# Side-chain substitutions in a nanobody designed against FliS

The starting design was a 121-residue nanobody modelled against a helical face of FliS, a flagellar secretion chaperone from Gemmatimonadota.

Target sequence: MSYATQASTYREMEVLSASPGQLVVMLYDHLLVALRRTHIAMEAHNPELRSSHLDRARLVITELLATLDREAGGEVAENLSALYTFFFTELVDLGLHPDVVRLGRVTAMVTDLRDAFAQASGVGLQSVAS

Starting nanobody: QVQLVESGGGSVQAGGSLRLSCAASGYTGRIIATAWFRQAPGKGDERVAVIFPLVNLTNYADSVKGRFTISQDNAKNTVYLQMNSLKPEDTALYYCASEDRDDGGRSERNWGQGTQVTVSS

The two are predicted to dock like this:
Amino acid sequence: MSYATQASTYREMEVLSASPGQLVVMLYDHLLVALRRTHIAMEAHNPELRSSHLDRARLVITELLATLDREAGGEVAENLSALYTFFFTELVDLGLHPDVVRLGRVTAMVTDLRDAFAQASGVGLQSVAS
Amino acid sequence: QVQLVESGGGSVQAGGSLRLSCAASGYTGRIIATAWFRQAPGKGDERVAVIFPLVNLTNYADSVKGRFTISQDNAKNTVYLQMNSLKPEDTALYYCASEDRDDGGRSERNWGQGTQVTVSS
């Protein structure tokens, strides 16, 4: 999947003061913050904070899903939807069955995706090319 | 019951190339991520590359960027690691791992047995 294809899938969010690629990276960063806070809440044995941060994480995923242009994005948008749905489902399961190791795997996957997307899109690193 | 089998390891001189394969069999409906790890003698595991098949996005450890390329062949349910410009410090047992969601509804990480790569100076 090319940089241009992924960037065009999120182009409508550009209106919010960032390029489409920058906005996706910002959403991933918000997701990672929520996941880290969930981890801290699990270590603190605080189910109320854990649930709150998981709710925030799932909300960010719904924002990612809502920004997909399924008509213009075609198969790429469908594949991204499936990937985000996987993460959403993982976080639902983690709310029911807290598991720091499983949360760590989700967090690592989101980190890898964030870095890969930022690298492929050139977001923030090559402001001239967007 | 996803099973991962690595192949393509061997011995090569510094500067050479090898291509590792990670073939998945069993249930292959939806693999979320496939990664290559390596373990050198006396060191911990290092994740060297990852691919997300649905979106064909990849990421690499800094130690291998520009030299290694991860790719996929969806028709064969196989992920490859092309290793170019090999160095003696690349000597390690290379493993692949996958994240998938089985029919029971929980995600699982599956591991391969590993394939040895030896790079001589």

All structures and binding outcomes here came from computation, not experiment. Residues are numbered sequentially along each chain, without an antibody numbering scheme.

The binder's CDR2 loop supplied a hydrophobic surface. Its Phe52 lay against target Met109, Asp112 and Leu113, while its Leu54, Val55 and Leu57 covered the area from target Asn79 to Phe117. Binder Arg47, in the framework, and Asn59 made polar contacts with target Asp112, and Ile32 of CDR1 touched target Phe86. CDR3 faced a charged patch, where its Glu99 paired with target Arg105 and its Arg101 with target Glu90 and Asp93. Each variant was made from the best design so far, the incumbent, and compared with it.

## 1. S107E and R109E

In predicted binding, the S107E/R109E variant fell far short of the incumbent. Binder Ser107 had touched target Phe86 and hydrogen-bonded to Glu90, while binder Arg109 lay against the like-charged target Arg105. The variant could not be placed reliably, so its contacts were unknown. Repulsion between the new Glu107 and target Glu90 may have outweighed any relief near Arg105, but the two substitutions were not tested apart.

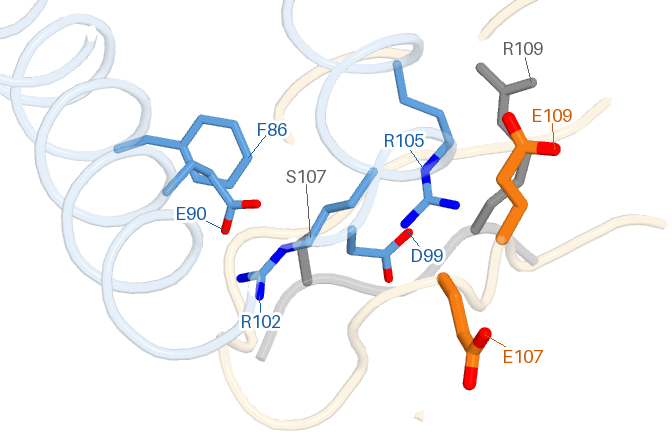
S107E and R109E overlaid on the earlier pose near target Phe86, Glu90 and Arg105, with old side chains gray, new ones orange and target residues blue. Only one of the repeated predictions is pictured each time, with dashes for its possible hydrogen bonds; the text follows the consensus of the predictions, so the two can differ.

## 2. F52M

Under F52M, predicted affinity for the target dropped sharply. The binder's phenyl ring had rested on target Met109, Asp112 and Leu113, and no dependable complex emerged with methionine. Although hydrophobic, methionine is flexible and lacks a flat face, which suggested that shape mattered at this site.

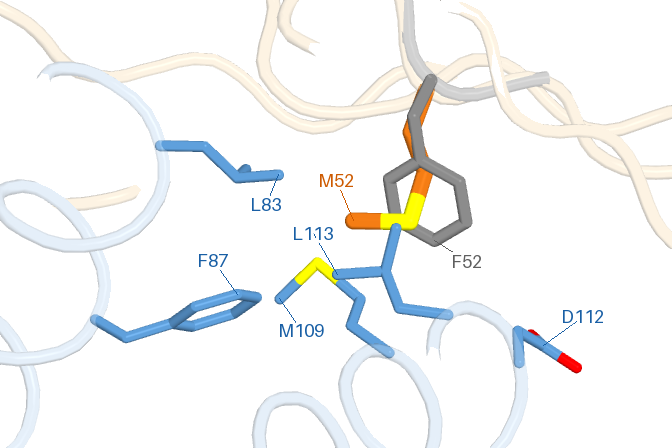
F52M superimposed on the earlier pose, with target Leu83, Phe87, Met109, Asp112 and Leu113.

## 3. N56G

Predicted affinity for the N56G variant went down steeply. Binder Asn56 had made no persistent contact with FliS, and the variant's position was uncertain, so contacts did not explain the loss. Glycine may have made CDR2 too flexible to present the neighbouring Val55 and Leu57 well.

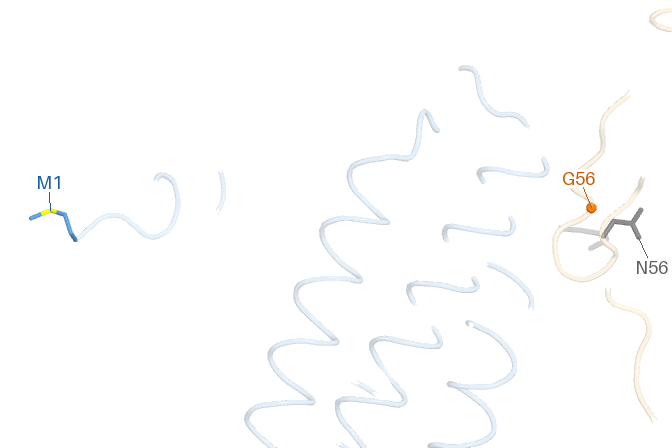
The N56G site, drawn with target Met1.

## 4. A33W

With A33W, the binder's modelled hold on the target loosened greatly. Ala33 in CDR1 had only grazed target Met109, and the tryptophan variant had no well-defined binding mode. A light contact need not mean spare room: the large indole probably crowded either the target or the binder's own loops.

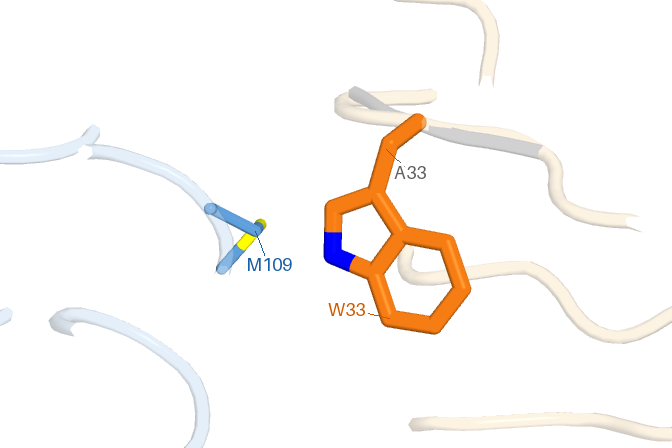
A33W laid over the earlier pose beside target Met109.

## 5. L54A

The L54A variant's computed binding underperformed the incumbent's by a wide margin. Binder Leu54 had leaned on target Asn79 and hydrogen-bonded to it through the backbone. Alanine could in principle keep that bond, but the variant's placement was too uncertain to tell. The leucine side chain may have provided packing that steadied this edge of CDR2.

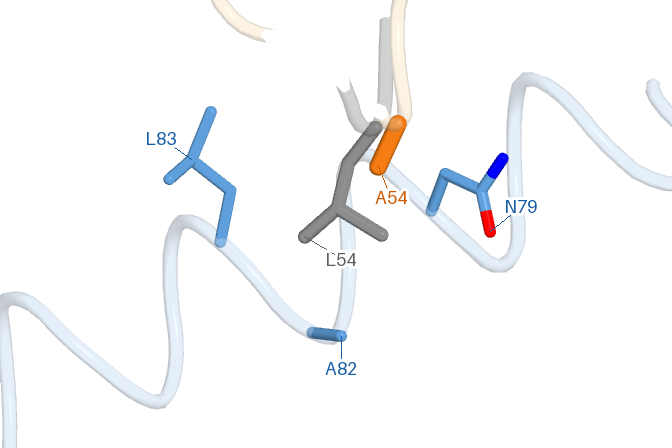
L54A with target Asn79, Ala82 and Leu83.

## 6. L57I

Under L57I, predicted affinity for the target went up. Binder Leu57 had contacted target Ala116 and Phe117; isoleucine kept these and also reached Leu113. Because isoleucine branches closer to the backbone, it plausibly fitted the same hydrophobic volume more snugly against the helix. The gain came despite the loss of the salt bridge between binder Arg101 and target Asp93. L57I was carried forward as the first change to the starting design.

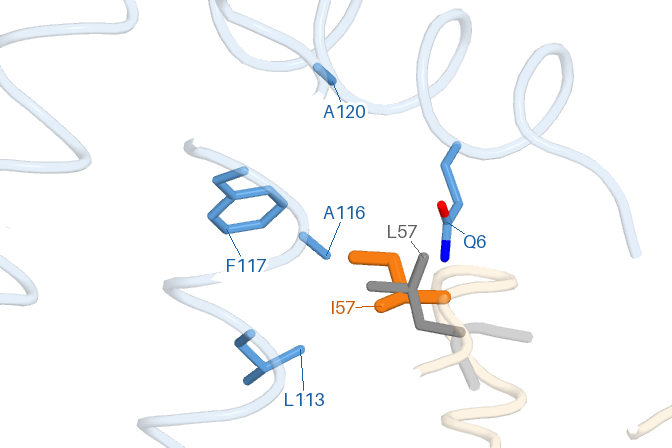
L57I among target Leu113, Ala116, Phe117 and Ala120.

## 7. S107Y

Predicted affinity for the S107Y variant fell far below that of the new incumbent. The binder's small serine had fitted against target Phe86 while hydrogen-bonding to Glu90. Tyrosine also carries a hydroxyl, but at the far end of a bulky ring. No trustworthy arrangement was found, and a likely reason was that the ring could neither fit nor reproduce the bond.

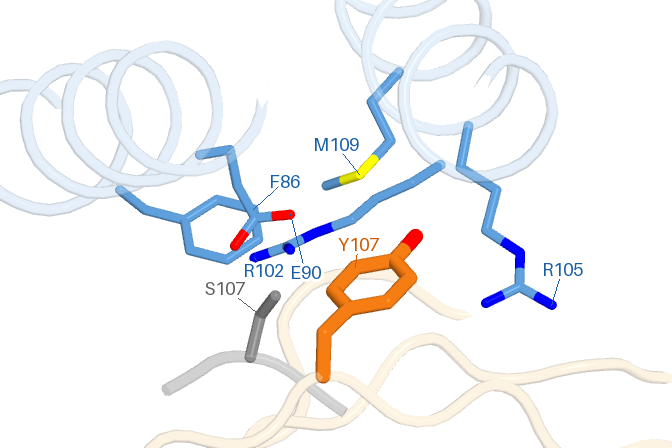
S107Y with target Phe86, Glu90, Arg102, Arg105 and Met109.

## 8. F52W

With F52W, the binder's predicted grip became much weaker. Phenylalanine's seat on target Met109, Asp112 and Leu113 gave way to an unresolved interface. Tryptophan preserved aromatic character, so that property alone appeared insufficient, and its fused rings may have been too large.

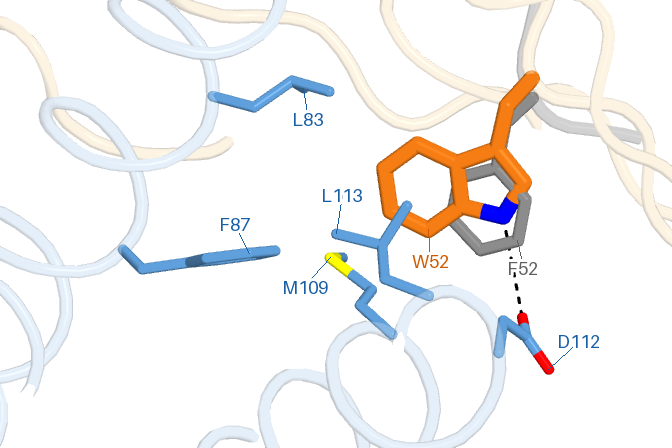
F52W amid target Leu83, Phe87, Met109, Asp112 and Leu113.

## 9. F52L

The F52L variant was predicted to bind far less well than the incumbent. Leucine offered a smaller, branched surface in place of the ring that had covered target Met109, Asp112 and Leu113, and the binder could not be positioned with any assurance. Together with methionine and tryptophan, this pointed to a site matched to phenylalanine in both size and flatness.

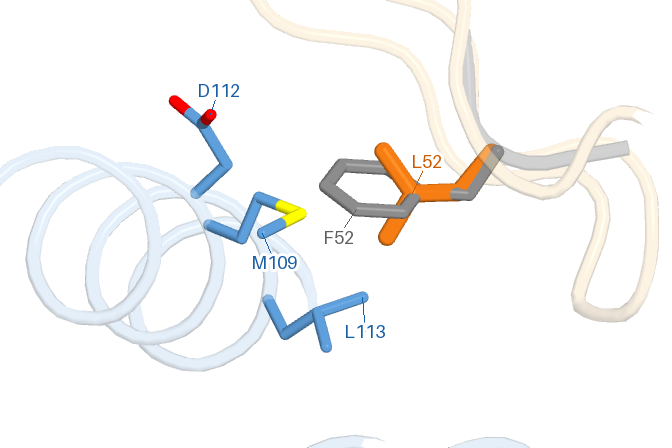
F52L set onto the earlier pose, with target Met109, Asp112 and Leu113.

## 10. V55M and N59R

Under V55M and N59R together, computed affinity declined greatly. Binder Val55 had nestled among target Asn79, Leu80 and Leu83, and binder Asn59 had hydrogen-bonded to target Asp112. The replacements looked chemically compatible with those partners, but both were longer, and Asp112 already paired with binder Arg47. Either could have crowded the interface; without a reliable structure or single substitutions, neither could be singled out.

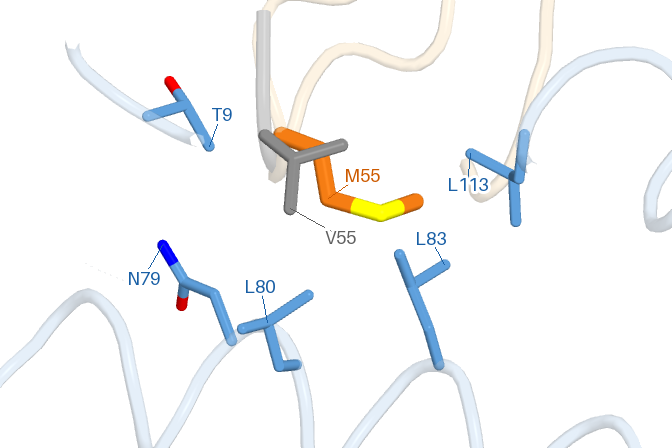
V55M overlaid on the earlier pose near target Asn79, Leu80, Leu83 and Leu113.

## 11. I32F and E99R

Predicted affinity for the I32F/E99R variant was much lower than the incumbent's. Binder Ile32 had touched target Phe86, and binder Glu99 had lain on target Met109 while forming a salt bridge with Arg105. The new contacts could not be established. A positive charge facing Arg105 was a plausible cause, although the added bulk in CDR1 may also have contributed.

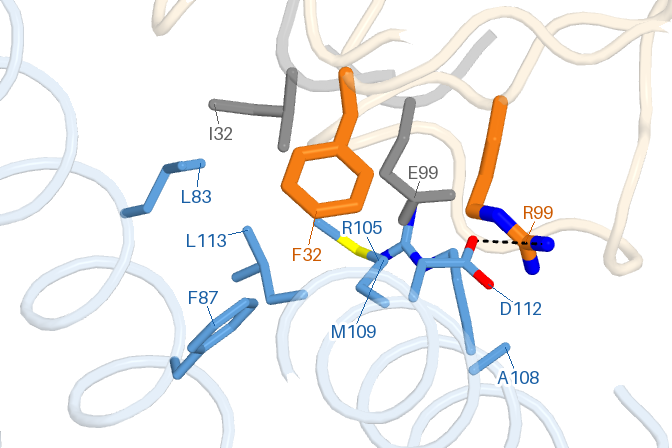
I32F and E99R with target residues including Leu83, Phe87, Arg105 and Met109.

## 12. F52V and S107G

With F52V and S107G, the modelled hold on FliS slackened severely. Valine removed the binder's ring from target Met109, Asp112 and Leu113, and glycine removed its hydroxyl beside target Glu90. No convincing complex remained. The earlier changes to Phe52 suggested that valine alone could have done this, leaving the effect of glycine unknown.

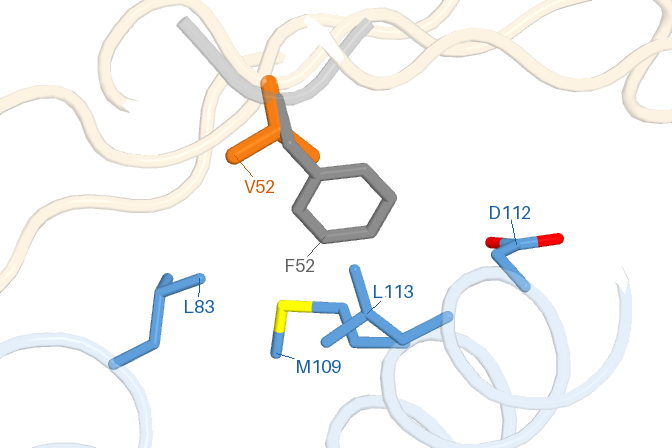
F52V superimposed on the earlier pose, with target Leu83, Met109, Asp112 and Leu113.

## 13. E99D

The E99D variant's predicted binding far outperformed the incumbent's. Aspartate kept the negative charge on a side chain shorter by one methylene group. It still touched target Met109 but no longer formed the salt bridge with Arg105. Elsewhere, binder Arg101 regained its salt bridge with target Asp93, and binder Val50 lost contact with target Asp112.

These exchanges did not readily explain so large a gain. The shorter side chain may have let CDR3 settle more comfortably against the helices. E99D joined L57I in the incumbent.

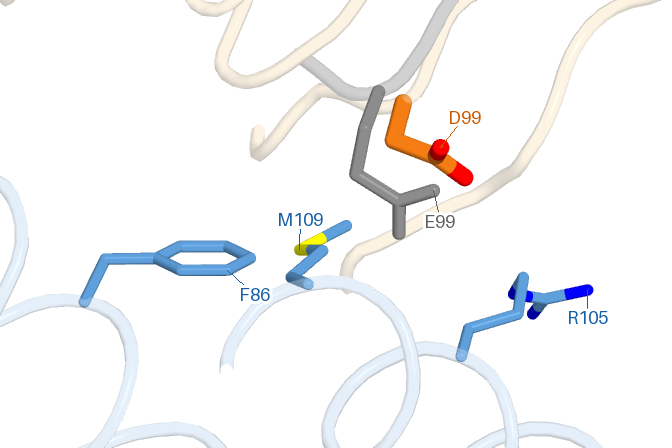
E99D with target Phe86, Arg105 and Met109.

## 14. R101Y

Under R101Y, expected affinity for the target went down. Binder Arg101 had rested on target Phe86 and Thr89 and formed salt bridges with Glu90 and Asp93, though it lay near the positive target Arg102. Tyrosine kept the packing, extended it to target Thr85 and hydrogen-bonded to Thr89, while binder Ile32 gained contact with target Leu83. These additions apparently did not repay the loss of charge pairing with the acidic patch, and Arg101 was retained.

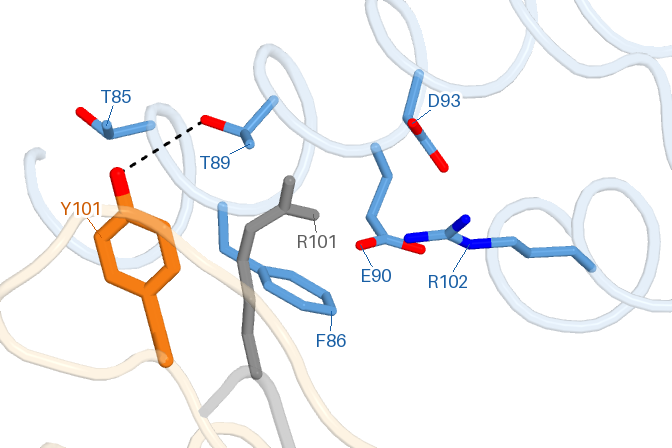
R101Y beside target Thr85, Phe86, Thr89, Glu90, Asp93 and Arg102.

## 15. G29E and D100Y

Predicted affinity for the G29E/D100Y variant rose. Neither binder position, 29 in CDR1 or 100 in CDR3, made lasting contact with the target before or after. However, binder Arg106 gained a salt bridge with target Asp93, a hydrogen bond to His97 and packing against Arg102. Binder Arg101 gave up its contact with target Thr89 and its salt bridges with Glu90 and Asp93.

The substitutions therefore seemed to act indirectly, rearranging CDR3 so that a different arginine met Asp93. Neither could be credited alone, and both were carried forward.

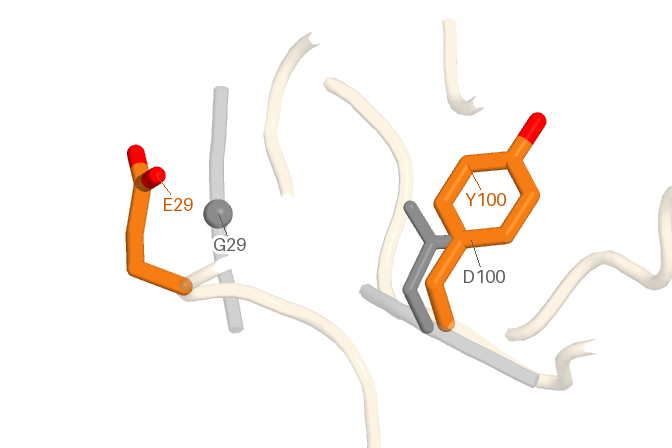
G29E and D100Y with the previous binder laid onto the new pose, and no target residue near enough to be drawn.

## 16. V50N and F52S

With V50N and F52S, the binder's computed hold loosened drastically. In the incumbent, Val50 was again touching target Asp112, and Phe52 still covered target Met109, Asp112 and Leu113. The variant had no clear bound orientation. Small polar side chains probably stripped away hydrophobic packing, consistent with every other replacement of Phe52, though the part played by V50N was not isolated.

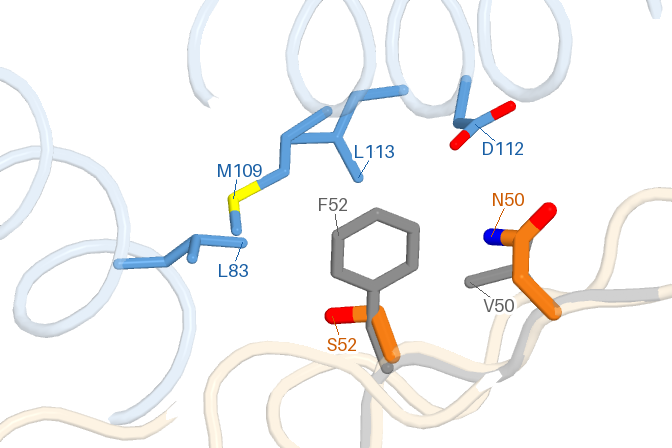
F52S and V50N placed on the earlier pose near target Leu83, Met109, Asp112 and Leu113.

## The final design and what FliS favored

The best design carried G29E, L57I, E99D and D100Y. It was predicted to bind far better than the starting nanobody, and its interface was modelled with confidence.

Final nanobody: QVQLVESGGGSVQAGGSLRLSCAASGYTERIIATAWFRQAPGKGDERVAVIFPLVNITNYADSVKGRFTISQDNAKNTVYLQMNSLKPEDTALYYCASDYRDDGGRSERNWGQGTQVTVSS

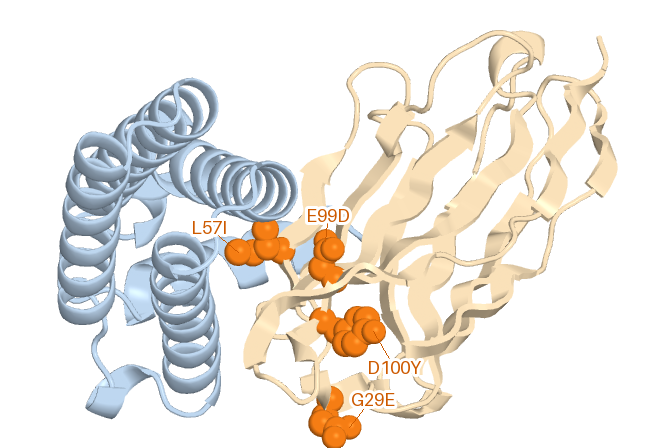
The whole final complex, with FliS pale blue, the binder pale orange and the side chains that differ from the start as orange spheres.

The predictions favored a closely fitted hydrophobic CDR2: phenylalanine at binder position 52 over target Met109 and Leu113, leucine at 54 against target Asn79, and isoleucine at 57 against target Leu113 and Ala116. Binder Ile32 and Val55 extended this packing, while binder Arg47, Val50 and Asn59 surrounded target Asp112, although none of these was varied alone.

In CDR3, they favored a short acidic side chain at 99, a small hydroxyl-bearing one at 107 beside target Phe86 and Glu90, and an arginine within reach of target Asp93, a role that passed to binder Arg106 when Glu29 and Tyr100 were introduced together.

They disfavored every tested replacement of binder Phe52, bulky aromatics at 33 or 107, alanine at 54, glycine at 56 and tyrosine at 101. Paired substitutions that put a like charge opposite target Glu90 or Arg105 also fared poorly. At positions touching FliS, the predicted gains came from small adjustments of shape or length that preserved the side chain's chemistry.